Editing an antibody Fv against ribosomal protein uL22

The starting design was an antibody Fv that sat across strands of large ribosomal subunit protein uL22 and reached a neighbouring helix and loop. All structures and binding effects described here came from computational prediction, and none was measured.

Target sequence: MGEPLVLVRAKGKYIRVSPFKIRPLMDQIRGKDFGEARQTLQFSQKLTAEHLLKVLDSAAANAENVKKVSRNELFVSEAYIGEGPTLKRIEFRAMGRTNRINKRTSHITIGLSKKEGS

Starting design: VH: QVQLVQSGAEVKKPGASVKVSCKASGYTFTSNTINWVRQAPGQGLEWMGNIYPEYGGKNYNEKFKNRVTMTRDTSTSTVYMELSSLRSEDTAVYYCARETVFKFGYWGQGTLVTVSS VL: DIVMTQSPDSLAVSLGERATINCKSSQSIQKDYGNKSFLTWYQQKPGQPPKLLIYWASKRASGVPDRFSGSGSGTDFTLTISSLQAEDVAVYYCQNFQSSLYTFGGGTKVEIK

Here is the predicted structure of the unmutated complex.
């Protein structure tokens, strides 16, 4: 079996943001030290970063509270995003016309692991 | 117990497509990214891309981006790699490998794809 | 964008002697992923898939003999076989993870002298 390589995971499901908008931020944090990843998301000008920040902090809380591992010992070992359900809606417009609107959602998994040498 | 079993060897003509399968067992299929790596005869290893089975999220090597499609079927614990518009230089052994924290600990047996006129 | 360069391309070493394999990443190396410990070494014997040997630069995978060790940081990494055995004849590959991409070195063939 060996030592567990992913210490904790947290998931965010049905996030009302397109996977294409979240992917660049996900790529920026994958493999980073926890503090660096958090700082990247906290100071991002993209509103979508808040969704990732919540999932990241949830994973860190699990590490601290359940595994008793300090945040400064962690790095982002998993960062996955996938397309959730597309919400298909009808928007009513003037003069009896309608539009079809697709509202994309995302599922996110963030895993944290202990740093080498911690 | 972790096992990755790939489909059998294929012979294809230039311009065709090939779809290689990789069936996983011995672990929770959706928990780990599967990577595809190829190796031309007498050559080194070349990473092609990966897929995260829970969500189907993918990352492709830019070299293959327009010709490769990776999919999965969670009901059969199987990932697929399809390479289109085949050329003779696509002749290689294609491997699937399970990723854990940026390393590939378990590999399939390899699938030889031969592209010849 | 990362290039992994292994040296030498091939290496002949007498049984019981030390074999040293180097892996260098291109000069535009990581900062945001500053944990170069994601450097991995694989062993591949003819007709077989690669086998995980060393991960996170220096940790041996399960079942790997003590004669294998990995070291290095920054752009320069080394795989050392302290006392070469006959079963160590193989091609060795380094692998880097950066920016959601994986890159293999070109490989180093190790033979008995």
């Amino acid at each position: 079996m060996g030592e567990p390589l992913v210490l904790v995971r947290a998931k965010g499901k049905y996030i009302r943001v397109s996977p294409f908008k979240i992917r660049p931020l996900m790529d920026q944090i994958r493999g980073k030290d926890f503090g660096e990843a958090r700082q990247t998301l906290q100071f991002s000008q993209k509103l979508t970063a808040e969704h990732l920040l919540k999932v990241l902090d949830s994973a860190a809380a699990n590490a601290e509270n359940v595994k008793k591992v300090s945040r400064n010992e962690l790095f982002v070992s998993e960062a996955y995003i996938g397309e959730g359900p597309t919400l298909k809606r009808i928007e009513f417009r003037a003069m009896g016309r309608t539009n079809r609107i697709n509202k994309r959602t995302s599922h996110i998994t963030i895993g944290l692991s202990k740093k080498e040498g911690s | 117990q972790v096992q990755l079993v790939q489909s059998g060897a294929e012979v294809k003509k230039p311009g065709a497509s090939v779809k290689v399968s990789c069936k996983a067992s011995g672990y929770t299929f959706t928990s780990n990214t599967i990577n595809w790596v190829r190796q031309a005869p007498g050559q080194g290893l070349e990473w092609m891309g990966n897929i995260y089975p829970e969500y189907g999220g993918k990352n492709y090597n830019e070299k293959f981006k327009n010709r490769v499609t990776m999919t999965r079927d969670t009901s059969t614990s199987t990932v697929y790699m399809e390479l289109s518009s085949l050329r003779s230089e696509d002749t290689a052994v294609y491997y699937c490998a399970r990723e854990t924290v940026f390393k590939f600990g378990y590999w399939g047996q390899g699938t030889l794809v031969t592209v010849s006129s | 964008d990362i290039v992994m360069t292994q040296s030498p391309d091939s290496l002949a070493v007498s049984l019981g002697e030390r074999a040293t394999i180097n892996c260098k990443s291109s000069q535009s190396i990581q900062k945001d992923y500053g944990n170069k410990s994601f450097l991995t070494w694989y062993q591949q014997k003819p007709g077989q898939p690669p086998k995980l040997l060393i991960y996170w630069a220096s940790k041996r995978a399960s079942g790997v003999p003590d004669r294998f060790s990995g070291s290095g940081s920054g752009t320069d990494f080394t795989l050392t076989i302290s006392s070469l055995q006959a079963e160590d004849v193989a091609v060795y590959y380094c692998q880097n993870f950066q920016s959601s991409l994986y890159t293999f070195g070109g490989g180093t063939k190790v033979e008995i002298k």

Heavy and light chain residues carry the prefixes H: and L:, and target residues have none. Numbering is sequential along each chain.

In the heavy chain, H:T33, H:Y52 and H:Y55 gathered around Y80, and H:E54 formed a salt bridge with K11. CDR-H3 laid H:V101 against F75 and S77, and H:F102 against R30, G31 and S77. In the light chain, L:F38 and L:W56 also met F75, while L:F97 and L:S100 engaged R30.

1. H:F102->N, in CDR-H3, was predicted to impair binding severely. The phenylalanine had covered R30, G31 and S77, a surface that a small polar amide probably could not fill. The mutant could not be placed reliably, so its contacts were unknown, and the starting design remained the running best.

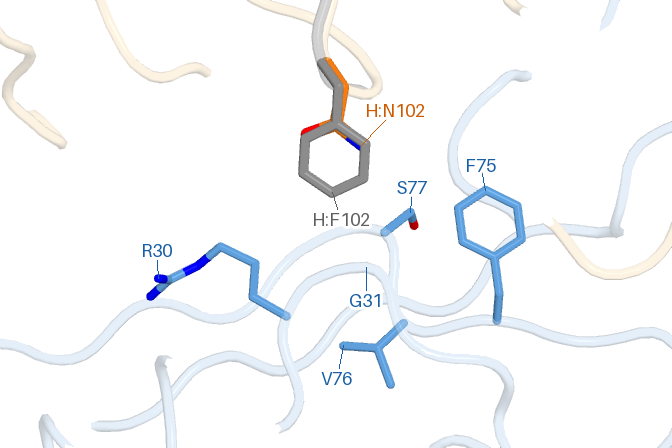
H:F102->N laid onto the earlier pose near R30, G31 and S77, with the old side chain gray, the new one orange and target residues blue. Only one of the repeated predictions is pictured each time, with dashes for its possible hydrogen bonds; the text counts only contacts that most of the models share.

2. H:Y52->F, in CDR-H2, was predicted to be neutral. Either ring rested against the strand residue Y80, suggesting that the hydroxyl added little in this setting. Tyrosine was retained.

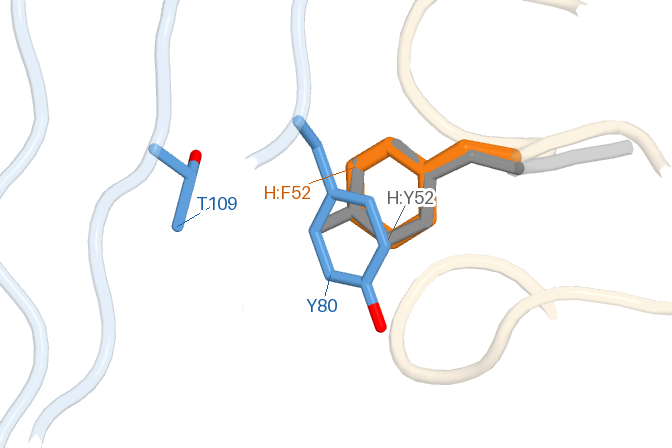
H:Y52->F beside Y80 and T109.

3. With L:D32->N, in CDR-L1, predicted affinity rose. The aspartate had lain against K32, whereas the asparagine lay against G31, and neighbouring L:Y33 gained a backbone-to-backbone hydrogen bond with G31. The aspartate had formed no salt bridge with the lysine, so removing its charge may have cost little while letting the two loops fit better. This mutant became the running best.

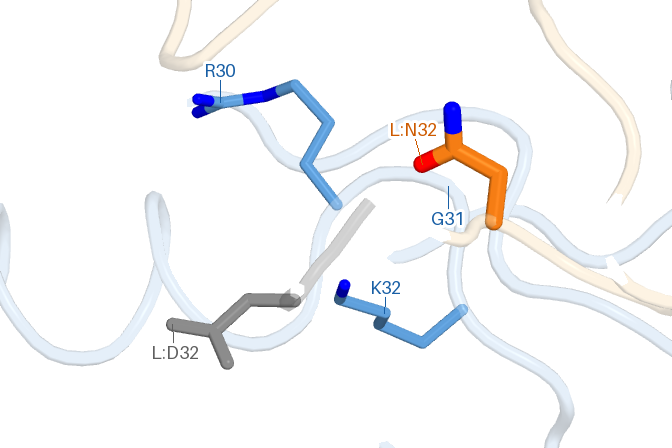
L:D32->N near R30, G31 and K32, with the old binder laid onto the new pose.

4. H:E54->D, in CDR-H2, left predicted affinity about the same. The shorter acid preserved the salt bridge with K11, although H:Y55 lost a hydrogen bond to the backbone of I108. Either length seemed able to reach the lysine, and glutamate stayed.

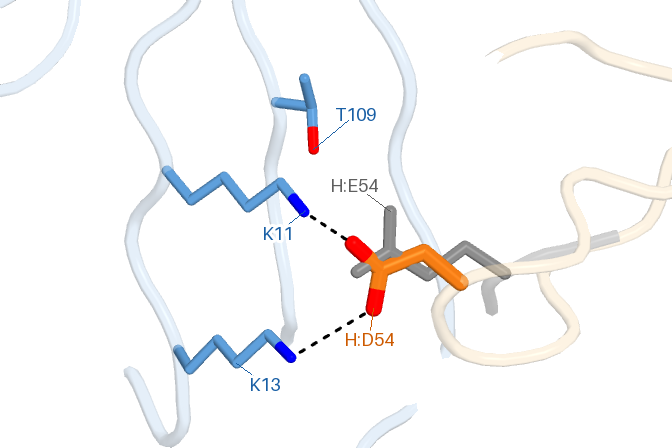
H:E54->D with K11, K13 and T109.

5. H:Y106->V, in CDR-H3, was predicted to be tolerated, without benefit. The tyrosine had only grazed M1, and valine made no lasting contact, as might be expected at the rim of an interface. Elsewhere, H:Y52 met T109 and L:Y55 met E3, while H:Y55 left I81. The edit was not kept.

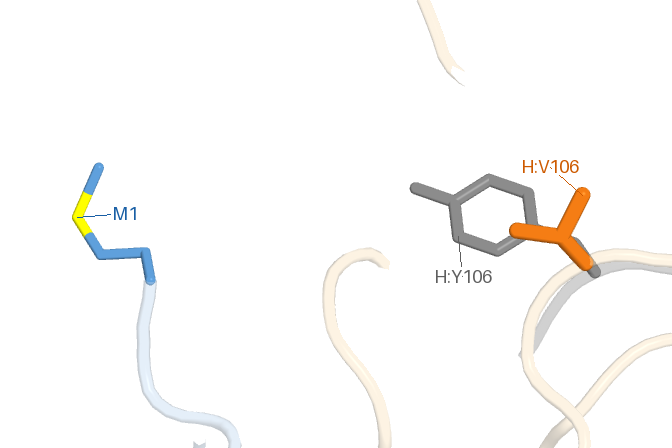
H:Y106->V near M1.

6. H:Y52->F, now in the design carrying L:N32, was again predicted to be neutral. The ring stayed against Y80, and H:Y55 lost its contact with I81. Aromatic packing still appeared to matter more than the hydroxyl, and the running best was unchanged.

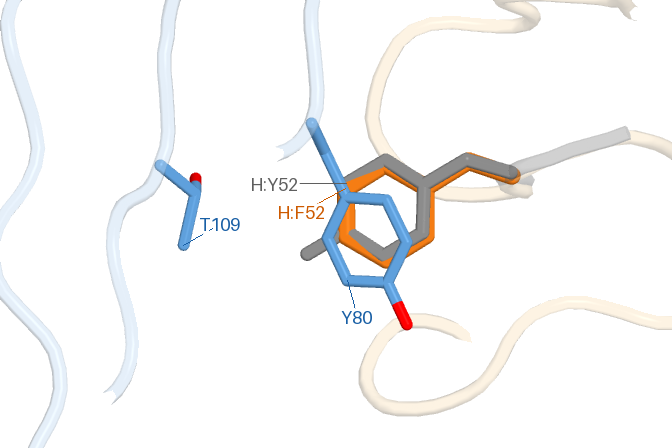
H:Y52->F with Y80 and T109.

7. After H:S31->T, in CDR-H1, predicted affinity was essentially unchanged. The serine's backbone had hydrogen-bonded to R9, whereas threonine only brushed R9 and E78, and L:K59 lost its packing against E116. These contacts apparently carried little weight. Serine was retained.

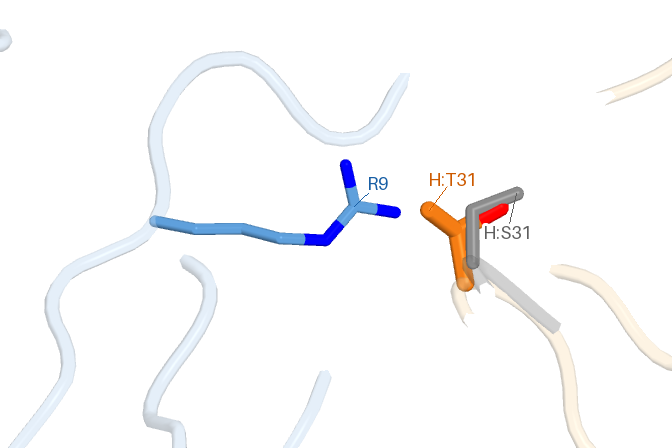
H:S31->T beside R9.

8. L:S62->W, in CDR-L2, was predicted to be neutral. Serine had skimmed M1 and G2, and the much larger indole settled against M1, but the salt bridge from L:K36 to E116 disappeared. The gain and loss may have cancelled, or packing against a chain end may have been worth little. The edit was set aside.

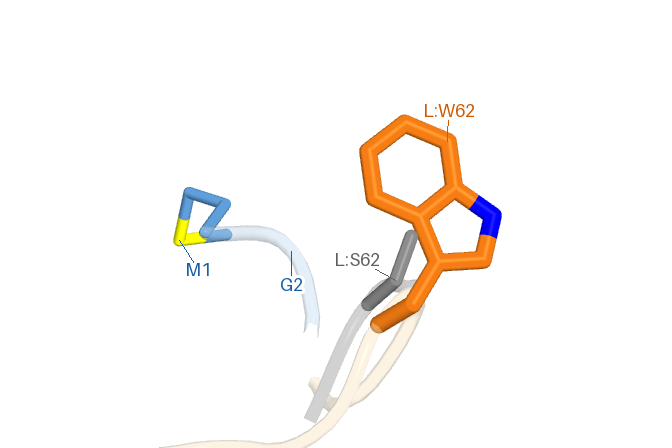
L:S62->W near M1 and G2.

9. With H:V101->T, in CDR-H3, predicted affinity fell. Valine had packed against F75 and S77, but threonine made only glancing contact with P4 and S77. The two are similar in shape, so the likely cost was a hydroxyl replacing a methyl beside the nonpolar F75. H:Y55 also left I81, and new contacts from H:Y52, H:E54 and L:Q30 did not compensate. Valine stayed.

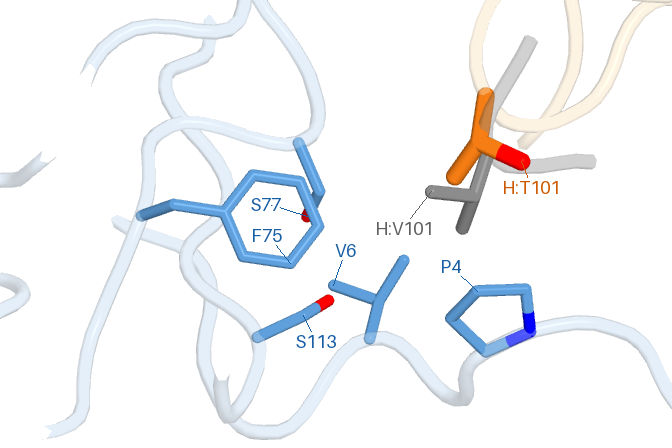
H:V101->T among P4, F75 and S77.

10. L:F38->V, in CDR-L1, was predicted to be highly deleterious. The ring had spanned G31 and F75, and valine was probably too short to do so, although no dependable pose was available to confirm this. Phenylalanine was retained.

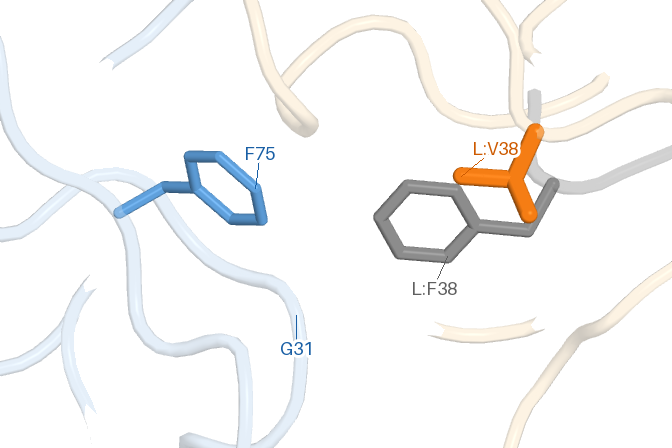
L:F38->V beside G31 and F75.

11. L:F97->S, in CDR-L3, was predicted to improve binding. Phenylalanine had pressed against R30, which serine scarcely reached. Meanwhile, H:V101 gained packing with P4, H:F102 with E78 and H:E54 with K11, as H:Y55 gave up I81, G82 and its hydrogen bond to I108. Removing the bulky ring may have allowed CDR-H3 to seat more closely. The edit joined L:D32->N in the running best.

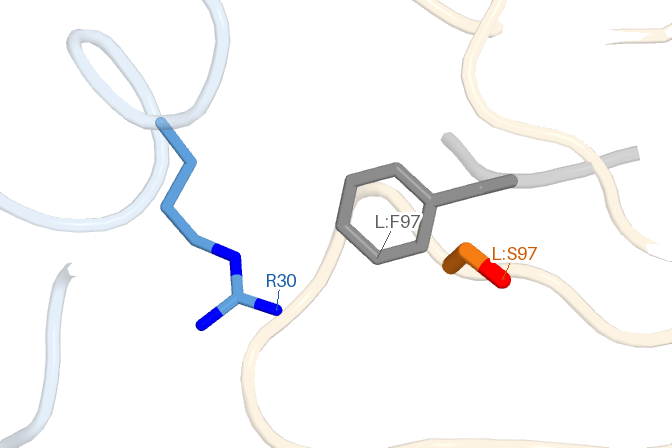
L:F97->S beside R30.

12. L:S99->T, also in CDR-L3, made no clear difference to predicted affinity. Faint contacts with D27 and R30 gave way to packing against the helix residue D27, while L:Q30 lost a hydrogen bond to the backbone of R30. The extra methyl seemed merely to trade one contact for another, and was not carried forward.

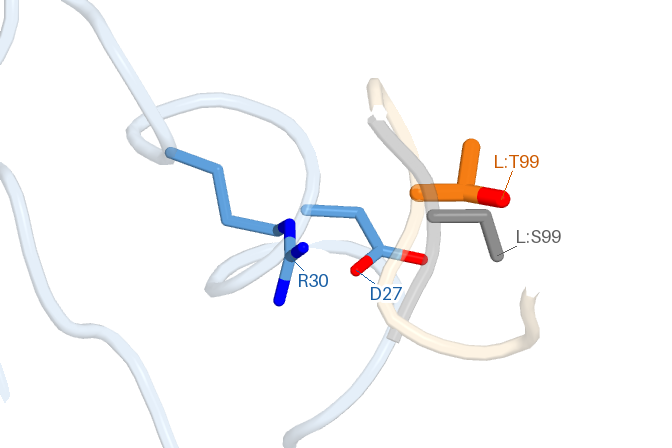
L:S99->T near D27 and R30.

13. With L:Y33->S, in CDR-L1, predicted affinity was far lower. Tyrosine had lain against D33, F75 and K115 while its backbone bonded to that of G31. Serine instead hydrogen-bonded to D33, and L:Q30 lost contacts with Q28, R30 and K32. The new polar bonds, including one from H:T100 to E3, apparently could not replace a ring that braced the loop. Tyrosine stayed.

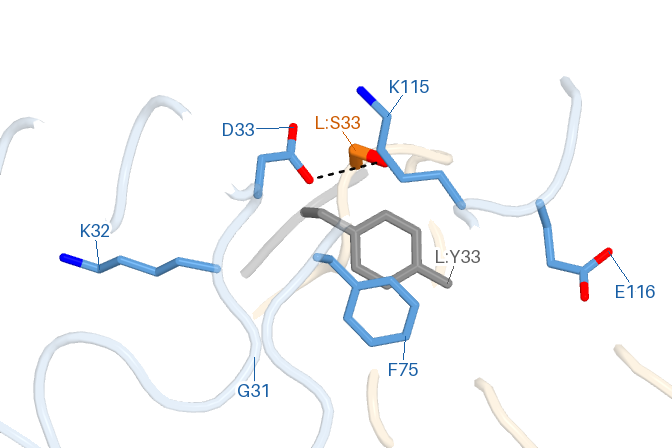
L:Y33->S among G31, D33, F75 and K115.

14. H:Y55->P, in CDR-H2, was predicted to be advantageous. Proline packed against K13 and H107, just as tyrosine had in the running best, so the differences lay nearby. H:N50 gained a hydrogen bond to Y80, and H:Y52 gained both a hydrogen bond and packing with E78, although H:E54 lost its salt bridge with K11. Proline restricts the backbone and may have favored a loop shape suited to these strands. This mutant became the running best.

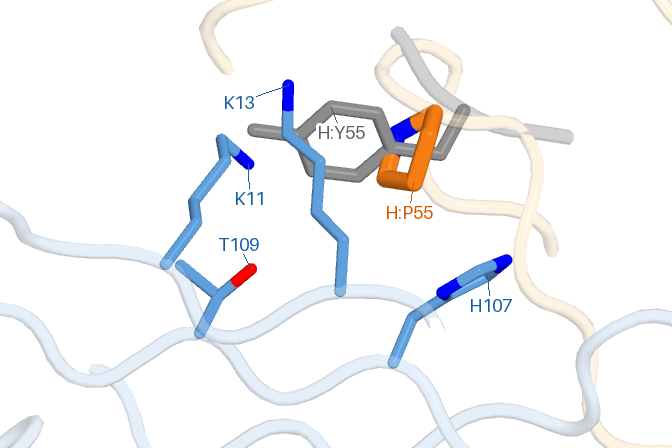
H:Y55->P with K11, K13, H107 and T109.

15. H:V101->K, in CDR-H3, was predicted to be severely damaging. Valine by now touched P4, L5, F75 and S77, of which lysine kept only F75 and S77. The L:K36 salt bridge to E116, the H:Y52 backbone bond to Y80 and the packing of L:Y55 against E3 were also lost. Together with the threonine mutant, this suggested a site suited to a compact, nonpolar side chain. Valine was retained.

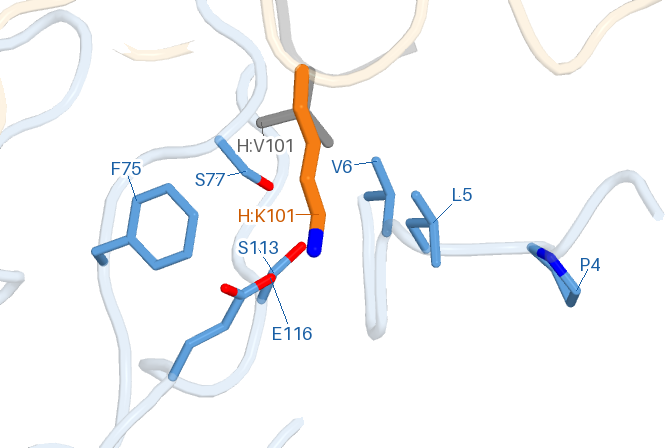
H:V101->K among P4, L5, F75 and S77.

16. With H:G56->R, in CDR-H2, predicted affinity fell sharply. Arginine packed against E83, which glycine had hardly reached, the H:E54 salt bridge to K11 returned, and L:Y33 bonded to the backbone of E116. However, hydrogen bonds were lost from H:N50 to Y80 and from H:Y52 to R9 and E78. Glycine may have permitted a turn after the proline that arginine could not adopt. The edit was discarded.

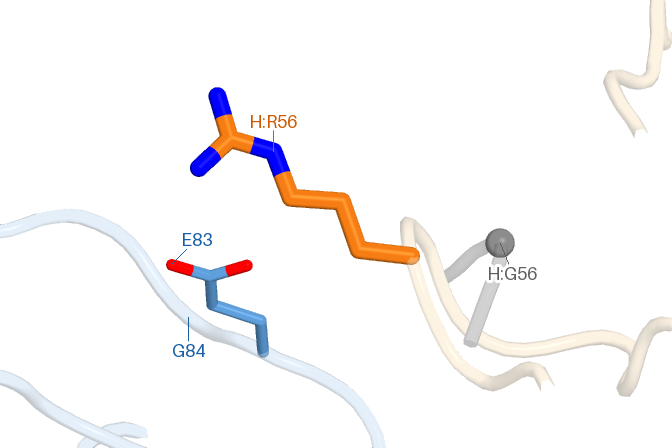
H:G56->R near E83 and G84, with the old binder laid onto the new pose.

The best design overall carried L:D32->N, L:F97->S and H:Y55->P. Its predicted affinity was far higher than that of the starting design, and its interface was modelled with confidence.

Final design: VH: QVQLVQSGAEVKKPGASVKVSCKASGYTFTSNTINWVRQAPGQGLEWMGNIYPEPGGKNYNEKFKNRVTMTRDTSTSTVYMELSSLRSEDTAVYYCARETVFKFGYWGQGTLVTVSS VL: DIVMTQSPDSLAVSLGERATINCKSSQSIQKNYGNKSFLTWYQQKPGQPPKLLIYWASKRASGVPDRFSGSGSGTDFTLTISSLQAEDVAVYYCQNSQSSLYTFGGGTKVEIK

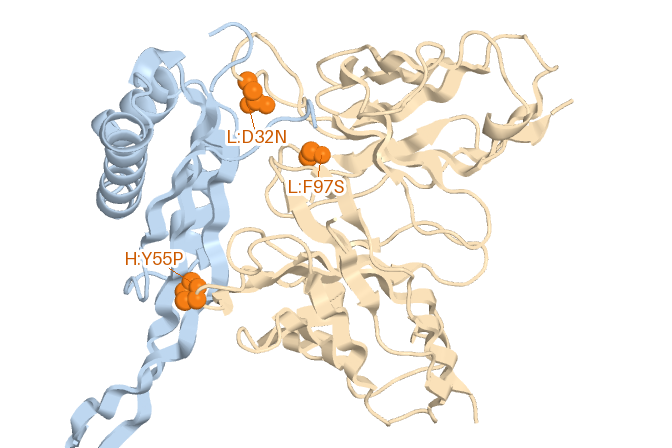
The final complex, with the target pale blue, the binder pale orange and the side chains that differ from the start as orange spheres.

The predictions favored a binder that covered the target surface around G31, F75 and S77 with aromatic rings at H:F102, L:F38 and L:Y33 and a compact, nonpolar side chain at H:V101. Beside this core, they preferred a neutral amide at L:N32 and a small residue at L:S97. In CDR-H2, they favored H:P55 followed by H:G56, with H:N50 and H:Y52 hydrogen-bonding to Y80, E78 and R9. The H:Y52 hydroxyl had seemed dispensable, but was tested only before the proline was introduced.

The changes to avoid, according to the predictions, were shrinking the core rings, putting polarity or charge at H:V101, and replacing H:G56 with a bulky residue. Extra packing at the rim brought no clear predicted gain, whereas each favorable edit came with new contacts made by other residues of the binder.